Tuning a minibinder for a cyanobacterial adenylyltransferase

The target is a probable nicotinate-nucleotide adenylyltransferase from Cyanophyceae.

Target sequence: MNIALFGTSGDPPTIGHQRILEWLSDRYDLVVVWVSNNPFKSHQTSLEDRIAMMRLLIAEIIAESDHPNLELHPEISNPYSLITVKQAQKIWQGAEFTLVIGGDLIEQIANWYQAEELLQQVKILVVDRRGYQISESHLTNLQIKGAKVAIADLVVPEISSTNYRKNGDQSGIIPSIAQYIYTNNLYQWEETNPNTP

Starting binder: GLEARLARGVAWIEREVPDPGSRARALDKLAQLRQQAKSDDPDEHLRIMVALNRQLNPADQELLAKVAQVMGIYNDGDGL

Computed backbone of the complex, before any changes:
Amino acid sequence: MNIALFGTSGDPPTIGHQRILEWLSDRYDLVVVWVSNNPFKSHQTSLEDRIAMMRLLIAEIIAESDHPNLELHPEISNPYSLITVKQAQKIWQGAEFTLVIGGDLIEQIANWYQAEELLQQVKILVVDRRGYQISESHLTNLQIKGAKVAIADLVVPEISSTNYRKNGDQSGIIPSIAQYIYTNNLYQWEETNPNTP
Amino acid sequence: GLEARLARGVAWIEREVPDPGSRARALDKLAQLRQQAKSDDPDEHLRIMVALNRQLNPADQELLAKVAQVMGIYNDGDGL
């Protein structure tokens, strides 16, 4: 059984995340999703809200596209990817895992907590939405450390959670998440609405 | 260890951060980590860096979060 492991802050989840999840769902027996709780970010929303919004995104994908192999597992989240992988191994014994990362993490992953052990436990799938120039020397360094690396042939929309938080552009946000944001008064920039009636 | 983590962080900041103000503020936080750390325990380094990060404006907080990834003291796959 081949499992893709996909973690994201989802602050908020976007159609970019939807596209990645659909692509993974078509290629893996199971896609396991968790919500990252990055202690370095001043998350504009709580972990509970981000989990709720990710649940809404996954429900929409399943309802619209019949991708029943997407599962949200917030319980495996950990600051160290190796620990997340070990928790997943306890749940799905005997599975082959692929850790999904952005292209900007290729240079850094070799320096992660117990990177050699991590790279023995998982395959690496790189998804890049910004046309990152992937250095052949960084790929070679990972492969020397035992990594099995693939690059996803995927075109991701130029929609990001950071862009939404900065300018409030609703075009990358599905309606159920937009309603959740409004109902729960998240991101606050809408409270600075102009003097329009 | 700490010095190897710091060296990776400093090199990445100097290479990848074009704004001189942001570079200086990030390097200052790494200098403070060096001063405050008592061990090579990555959990200690993470706690110190999180506290230092909270002193920064939101854009610089995002930058220092990337630095922590480079240093190997926070490794969640939160790039997407």

All structures and binding effects described here are predicted by computer, not measured in a laboratory.

1. What happens when the starting binder, our first reference, takes E62D, A65I and L80F? The combination is expected to hurt. In the reference, binder A65 rests against target F40, L80 sits among the target's hydrophobic F6, I20, I101 and V127, and E62 has no lasting partner. Larger side chains might crowd those sites, but the candidate cannot be placed reliably, so the cause stays open.

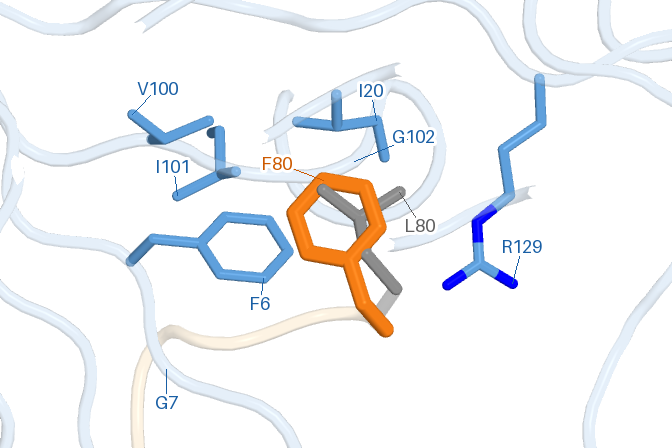
L80F near target F6, I20 and I101, with the old side chain gray, the new one orange and target residues blue. Here and below, any dashes link polar atoms that lie close in one sampled model; a bond that most other predictions lack is treated as absent in the text.

2. How does the binder respond to M49Q and N75G? Predicted binding is about unchanged, and the reference stays. Q49 lies against target F40 as methionine did. In the binder's C-terminal loop, G75 gives up contacts with target W112 and Y113 but keeps its backbone hydrogen bonds to P79 and S81. This suggests that the backbone does much of the work at position 75.

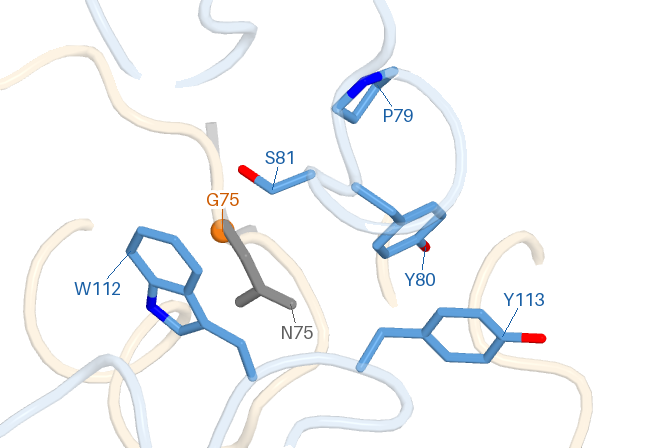
N75G with target P79, S81, W112 and Y113.

3. What about L46M and V50I in helix 3, with Y74N in the loop? Together they are predicted to weaken binding. All three original residues touch target F40, and binder Y74 also covers N38, P39 and P79. A small, polar asparagine could leave that surface exposed, though with no dependable model of the complex this is only a guess.

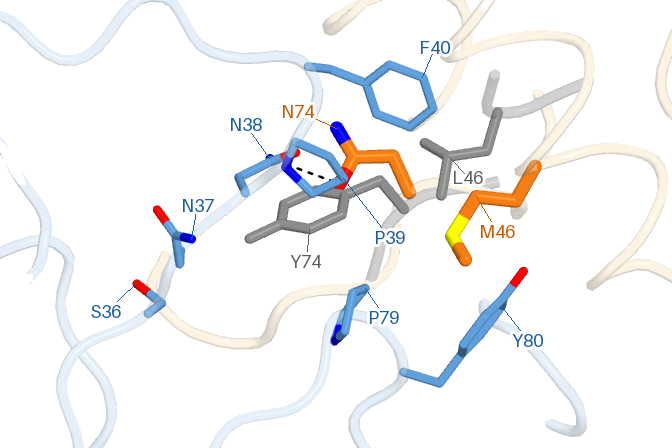
Y74N and L46M around target P39, F40 and P79.

4. Do N53Q, Y74T and N75D make a difference? They are expected neither to help nor to hurt, so none is kept. The longer Q53 adds a hydrogen bond to the backbone of target F40, and D75 still bonds to target P79 and S81. Binder T74, however, retains only F40 from the broad patch that tyrosine covered. Gains and losses may cancel.

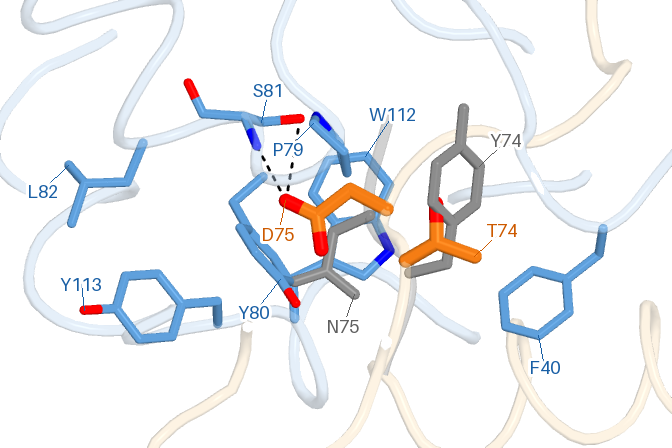
N75D and Y74T beside target F40, P79, S81 and W112.

5. And if N53Q and N75D come with L80F instead? This candidate is predicted to strengthen binding and becomes the reference. Q53 again reaches the backbone of target F40, while D75 bonds to the backbones of P79, S81 and Y113. Binder F80 meets target I20 and R129, a narrower footprint than leucine had. Elsewhere, binder L46 gains target P39 and R54 gains S42. Candidate 4 differs at both 74 and 80, so the comparison cannot single out a swap.

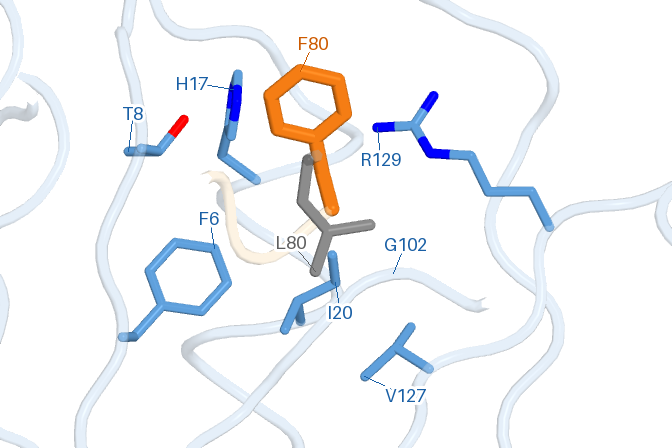
L80F with target F6, I20, V127 and R129.

6. Where do L46V and Y74W take the design? The pair is expected to hurt. Binder W74 adds target N37 to tyrosine's contacts, but the shorter V46 loses P39 and P79, holding only F40. The binder's P42 and R54 also lose hydrogen bonds to the target, although D75 gains one. Extra coverage by the loop may not make up for a looser helix 3.

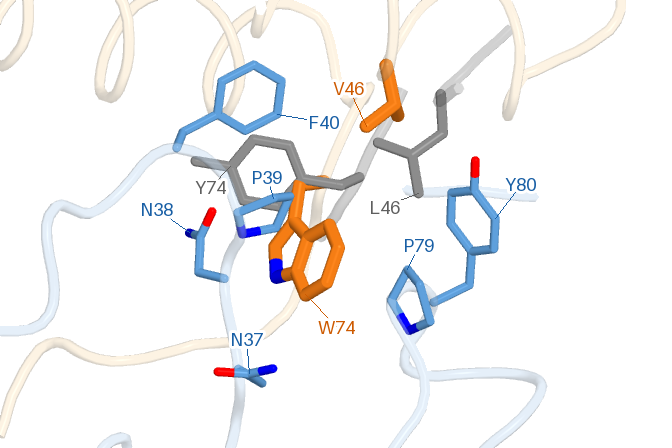
Y74W and L46V near target N37, P39, F40 and P79.

7. What is the effect of R54Q and Q69I? They are predicted to weaken binding. Binder R54 hydrogen-bonds to the backbone of target P39 and touches S42, whereas the shorter glutamine finds no regular partner. In helix 4, I69 settles against target Q108, which Q69 only grazed. Losing arginine's reach is a plausible cause, but the swaps are not tested apart.

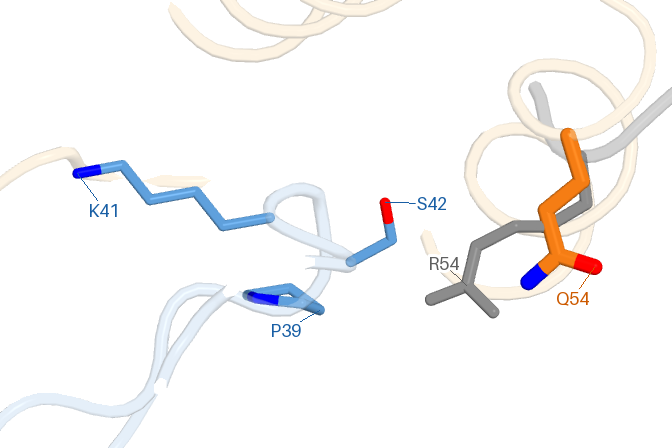
R54Q beside target P39, K41 and S42.

8. Does anything change with R5V and G79W? Predicted binding stays roughly level, and the reference stands. In helix 1, binder R5 only brushed target Y113, so valine has little to lose. W79 forms a hydrogen bond to target R129 through its backbone, which needs no tryptophan ring. The added bulk appears tolerated but unused.

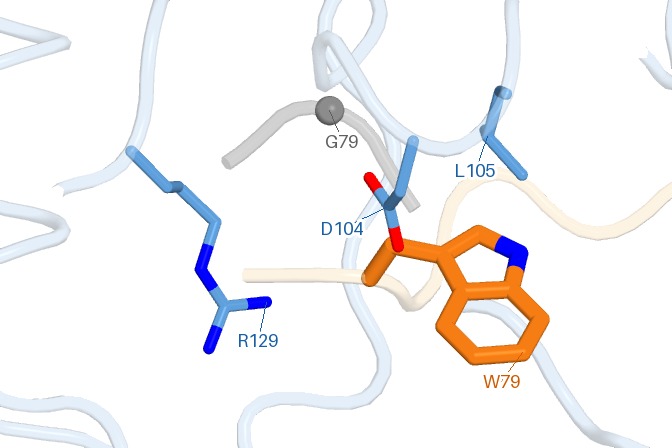
G79W near target D104, L105 and R129, with the old binder overlaid on the new pose.

9. How do A65P, Q69E and F80Y fare? They are expected to hurt badly. Yet the contacts look attractive: binder E69 hydrogen-bonds to target W112, the new tyrosine bonds to target T8, H17, V127 and R129, and P65 still touches F40. Binder L46 does lose target P79, but that hardly explains so large a drop. Proline lacks a backbone NH and might disturb helix 4, or the tyrosine hydroxyl may be costly to bury.

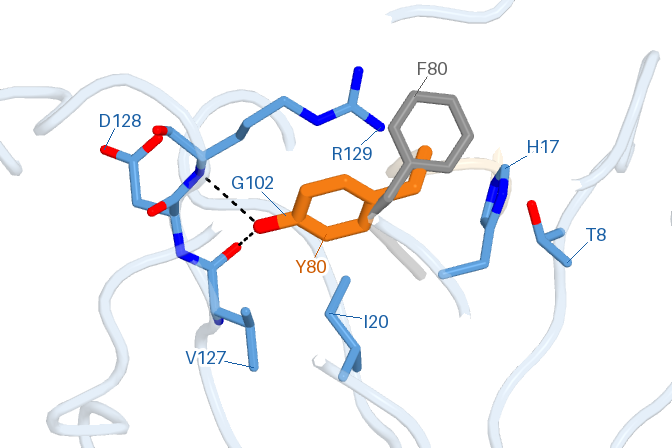
F80Y among target T8, H17, I20, V127 and R129.

10. What comes of E16V, Q53H and G79D? This set is predicted to weaken binding. Binder position 16 stays off the interface, and H53 preserves glutamine's contacts with target F40. D79 gains hydrogen bonds to target S9 and T162 and a salt bridge to R165. However, binder D78 now sits near the like-charged target D104, and binder L46 and R54 both lose P39. Those indirect changes may outweigh the new bonds.

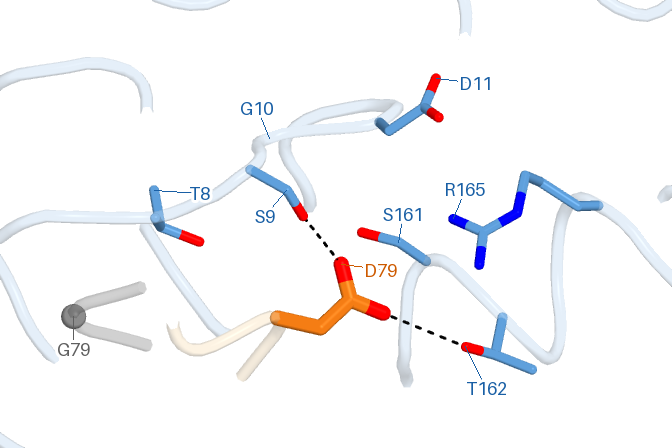
G79D near target S9, T162 and R165, with the old binder overlaid on the new pose.

11. What if helix 3 takes L46W, V50K and R54I? Binding is predicted to weaken sharply, and no credible bound arrangement emerges. In the reference, all three positions meet target P39, with L46 and V50 also flanking F40. The swaps add bulk, put a charge against a nonpolar patch and remove a hydrogen bond donor. Any of these could be responsible.

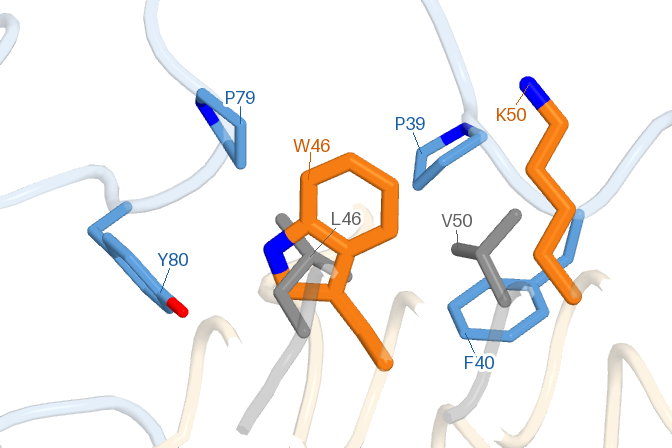
L46W and V50K facing target P39, F40 and P79.

12. What do V50Y, Y74I and D78T do together? They are expected to hurt a great deal. In the reference, binder V50 and Y74 share target P39 and F40, while D78 hydrogen-bonds to S9. Tyrosine may be too large for valine's place, but the candidate's position on the target is too uncertain to assign blame.

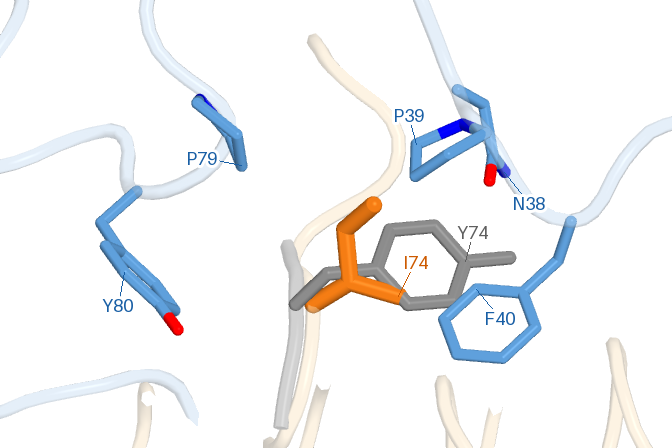
Y74I near target N38, P39, F40 and P79.

13. How about M49V, R54L and M71F? The prediction is a steep weakening of binding, again without a trustworthy complex to inspect. Valine has less reach than binder M49, which touched target F40, and leucine cannot reproduce R54's bond to the P39 backbone. Binder M71 had only skimmed target N111. The helix 3 swaps are reasonable suspects, though unproven ones.

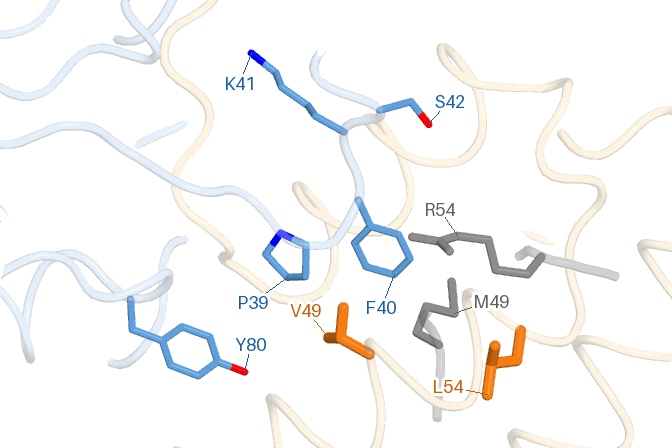
R54L and M49V by target P39, F40 and S42.

14. What follows from A68L and D76Q? The two are expected to hurt considerably. Binder L68 still touches target F40, but nearby A65 loses that contact, as though the larger side chain holds helix 4 away. In the loop, Q76 trades aspartate's contact with target L105 for a hydrogen bond to W34. Either crowding or a shifted loop could account for the decline.

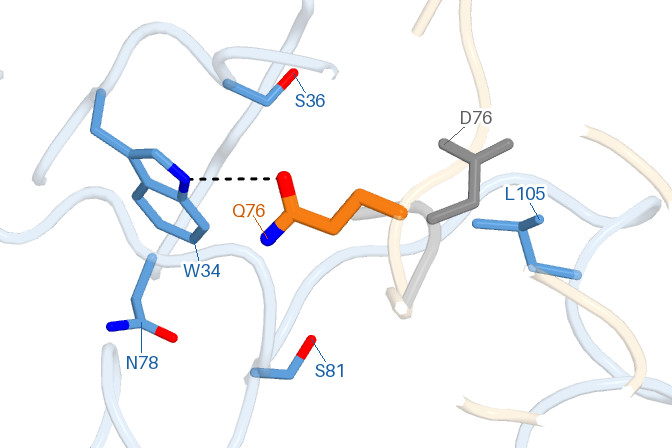
D76Q with target W34, S36 and L105.

15. What happens with L33F, D43N and G79D? This trio is expected to help, and it becomes the reference. Binder position 33, in helix 2, stays clear of the target, and N43 only grazes target Y80, as aspartate did. D79 hydrogen-bonds to target S9 and S161 and pairs with R165, while binder R8 gains a bond to N111. A carboxylate suits these hydroxyls and the positive charge, but candidate 10 also carried G79D and fell behind, so the accompanying swaps evidently matter.

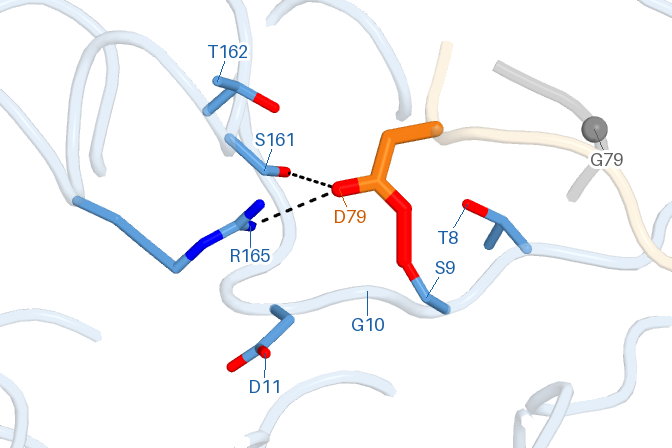
G79D beside target S9, S161 and R165, with the old binder overlaid on the new pose.

16. How does the new reference take R5W, Q53W and R54I? They are predicted to weaken binding greatly. Binder W53 spreads over target F40, K41 and S42 but loses glutamine's hydrogen bond to the F40 backbone. W5 and I54 make no lasting contact where the arginines made marginal ones, and binder V50 slips off target P39. A broad ring may be a poor substitute for a well-placed polar group.

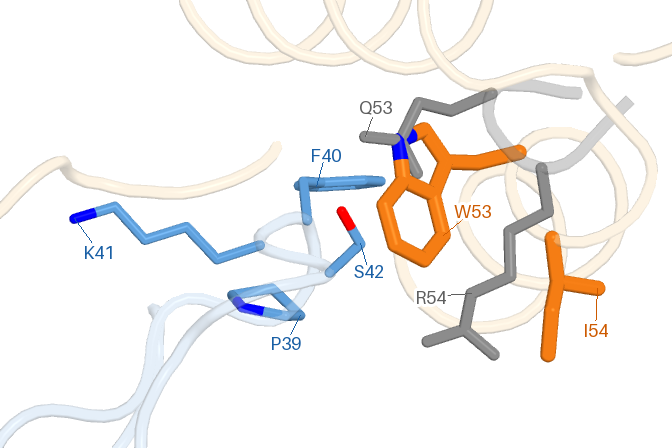
Q53W and R54I along target P39, F40, K41 and S42.

17. What is the result of R5Q, V50P and F80L? These swaps are expected to hurt. Binder Q5 is out of touch with the target, and P50 keeps F40 but loses P39. Binder L46 and A65 both lose target F40, consistent with proline distorting helix 3. L80 still reaches target F6, I20 and V127 and adds R129, but gives up V100, I101 and G102, which phenylalanine touches in this reference.

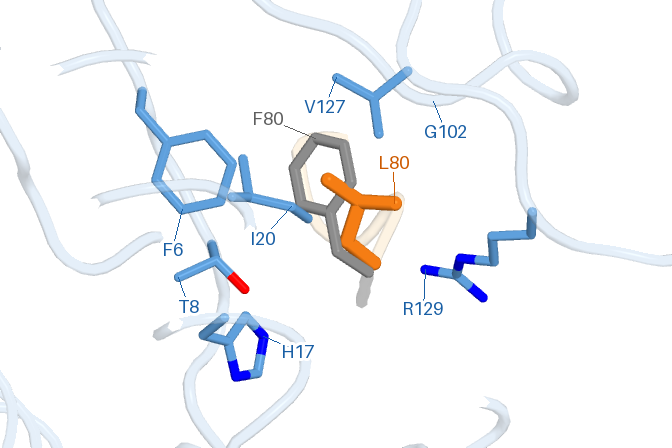
F80L among target F6, I20, V127 and R129.

18. What do M49L and Y74I bring? The pair is predicted to strengthen binding and becomes the reference. Binder L49 keeps target F40, and I74 covers N38, P39, F40 and P79 just as tyrosine did. New hydrogen bonds appear elsewhere, from binder R5, Q61 and D76 to target N111, S42 and N38 respectively. Compact nonpolar side chains may let the binder seat better. The result also suggests that Y74I alone does not explain candidate 12.

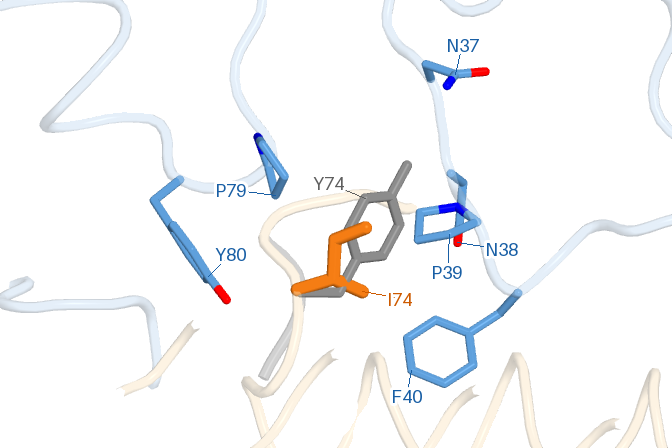
Y74I against target N38, P39, F40 and P79.

Candidate 18 is the best design overall, with a confidently modelled interface and much stronger predicted binding than the start. It carries L33F, D43N, M49L, N53Q, Y74I, N75D, G79D and L80F.

Final binder: GLEARLARGVAWIEREVPDPGSRARALDKLAQFRQQAKSDDPNEHLRILVALQRQLNPADQELLAKVAQVMGIIDDGDDF

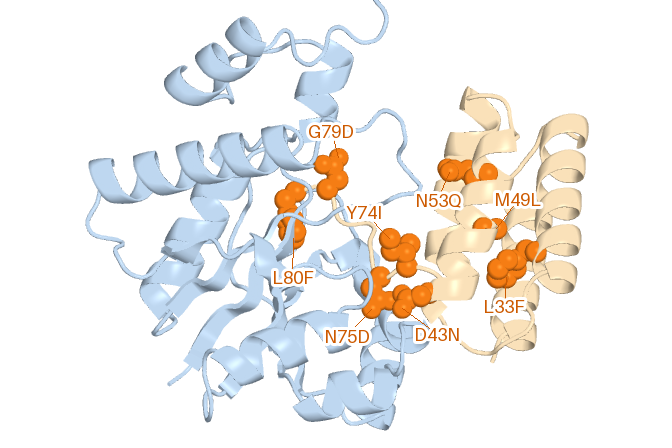
The final complex, with the target pale blue, the binder pale orange and side chains that differ from the start as orange spheres.

So what does this target want? Above all, the predictions favor a snug, mostly nonpolar cradle around target P39 and F40. The binder supplies medium-sized hydrophobes at L46, L49, V50, I73 and I74, small alanines at 65 and 68, and Q53 to bond with the F40 backbone. Tyrosine also serves at 74. R54 seems worth keeping, since every candidate replacing it fares worse, although it has no firm contact in the final model.

Along the loop, the models favor D75 with its backbone paired to target P79, D76 near target N38 and K41, and D79 facing the polar region around T162, though its R165 salt bridge does not persist in the final model. Binder F80 supplies a hydrophobic anchor against target F6, I20, I101 and V127. At the edges, binder R5 and R8 bond to target N111, Q61 to S42 and Q69 to Q108, while P42 nestles against target Y80 and Y113.

The predictions disfavor prolines at binder positions 50 and 65, bulkier residues at 46, 50, 53, 65 and 68, a charge at 50, and acidic groups drifting toward target D104. All of these arose in combinations, so they are cautions rather than isolated effects. Above all, new contacts often fail to improve predicted binding when the grip on target P39 and F40 loosens.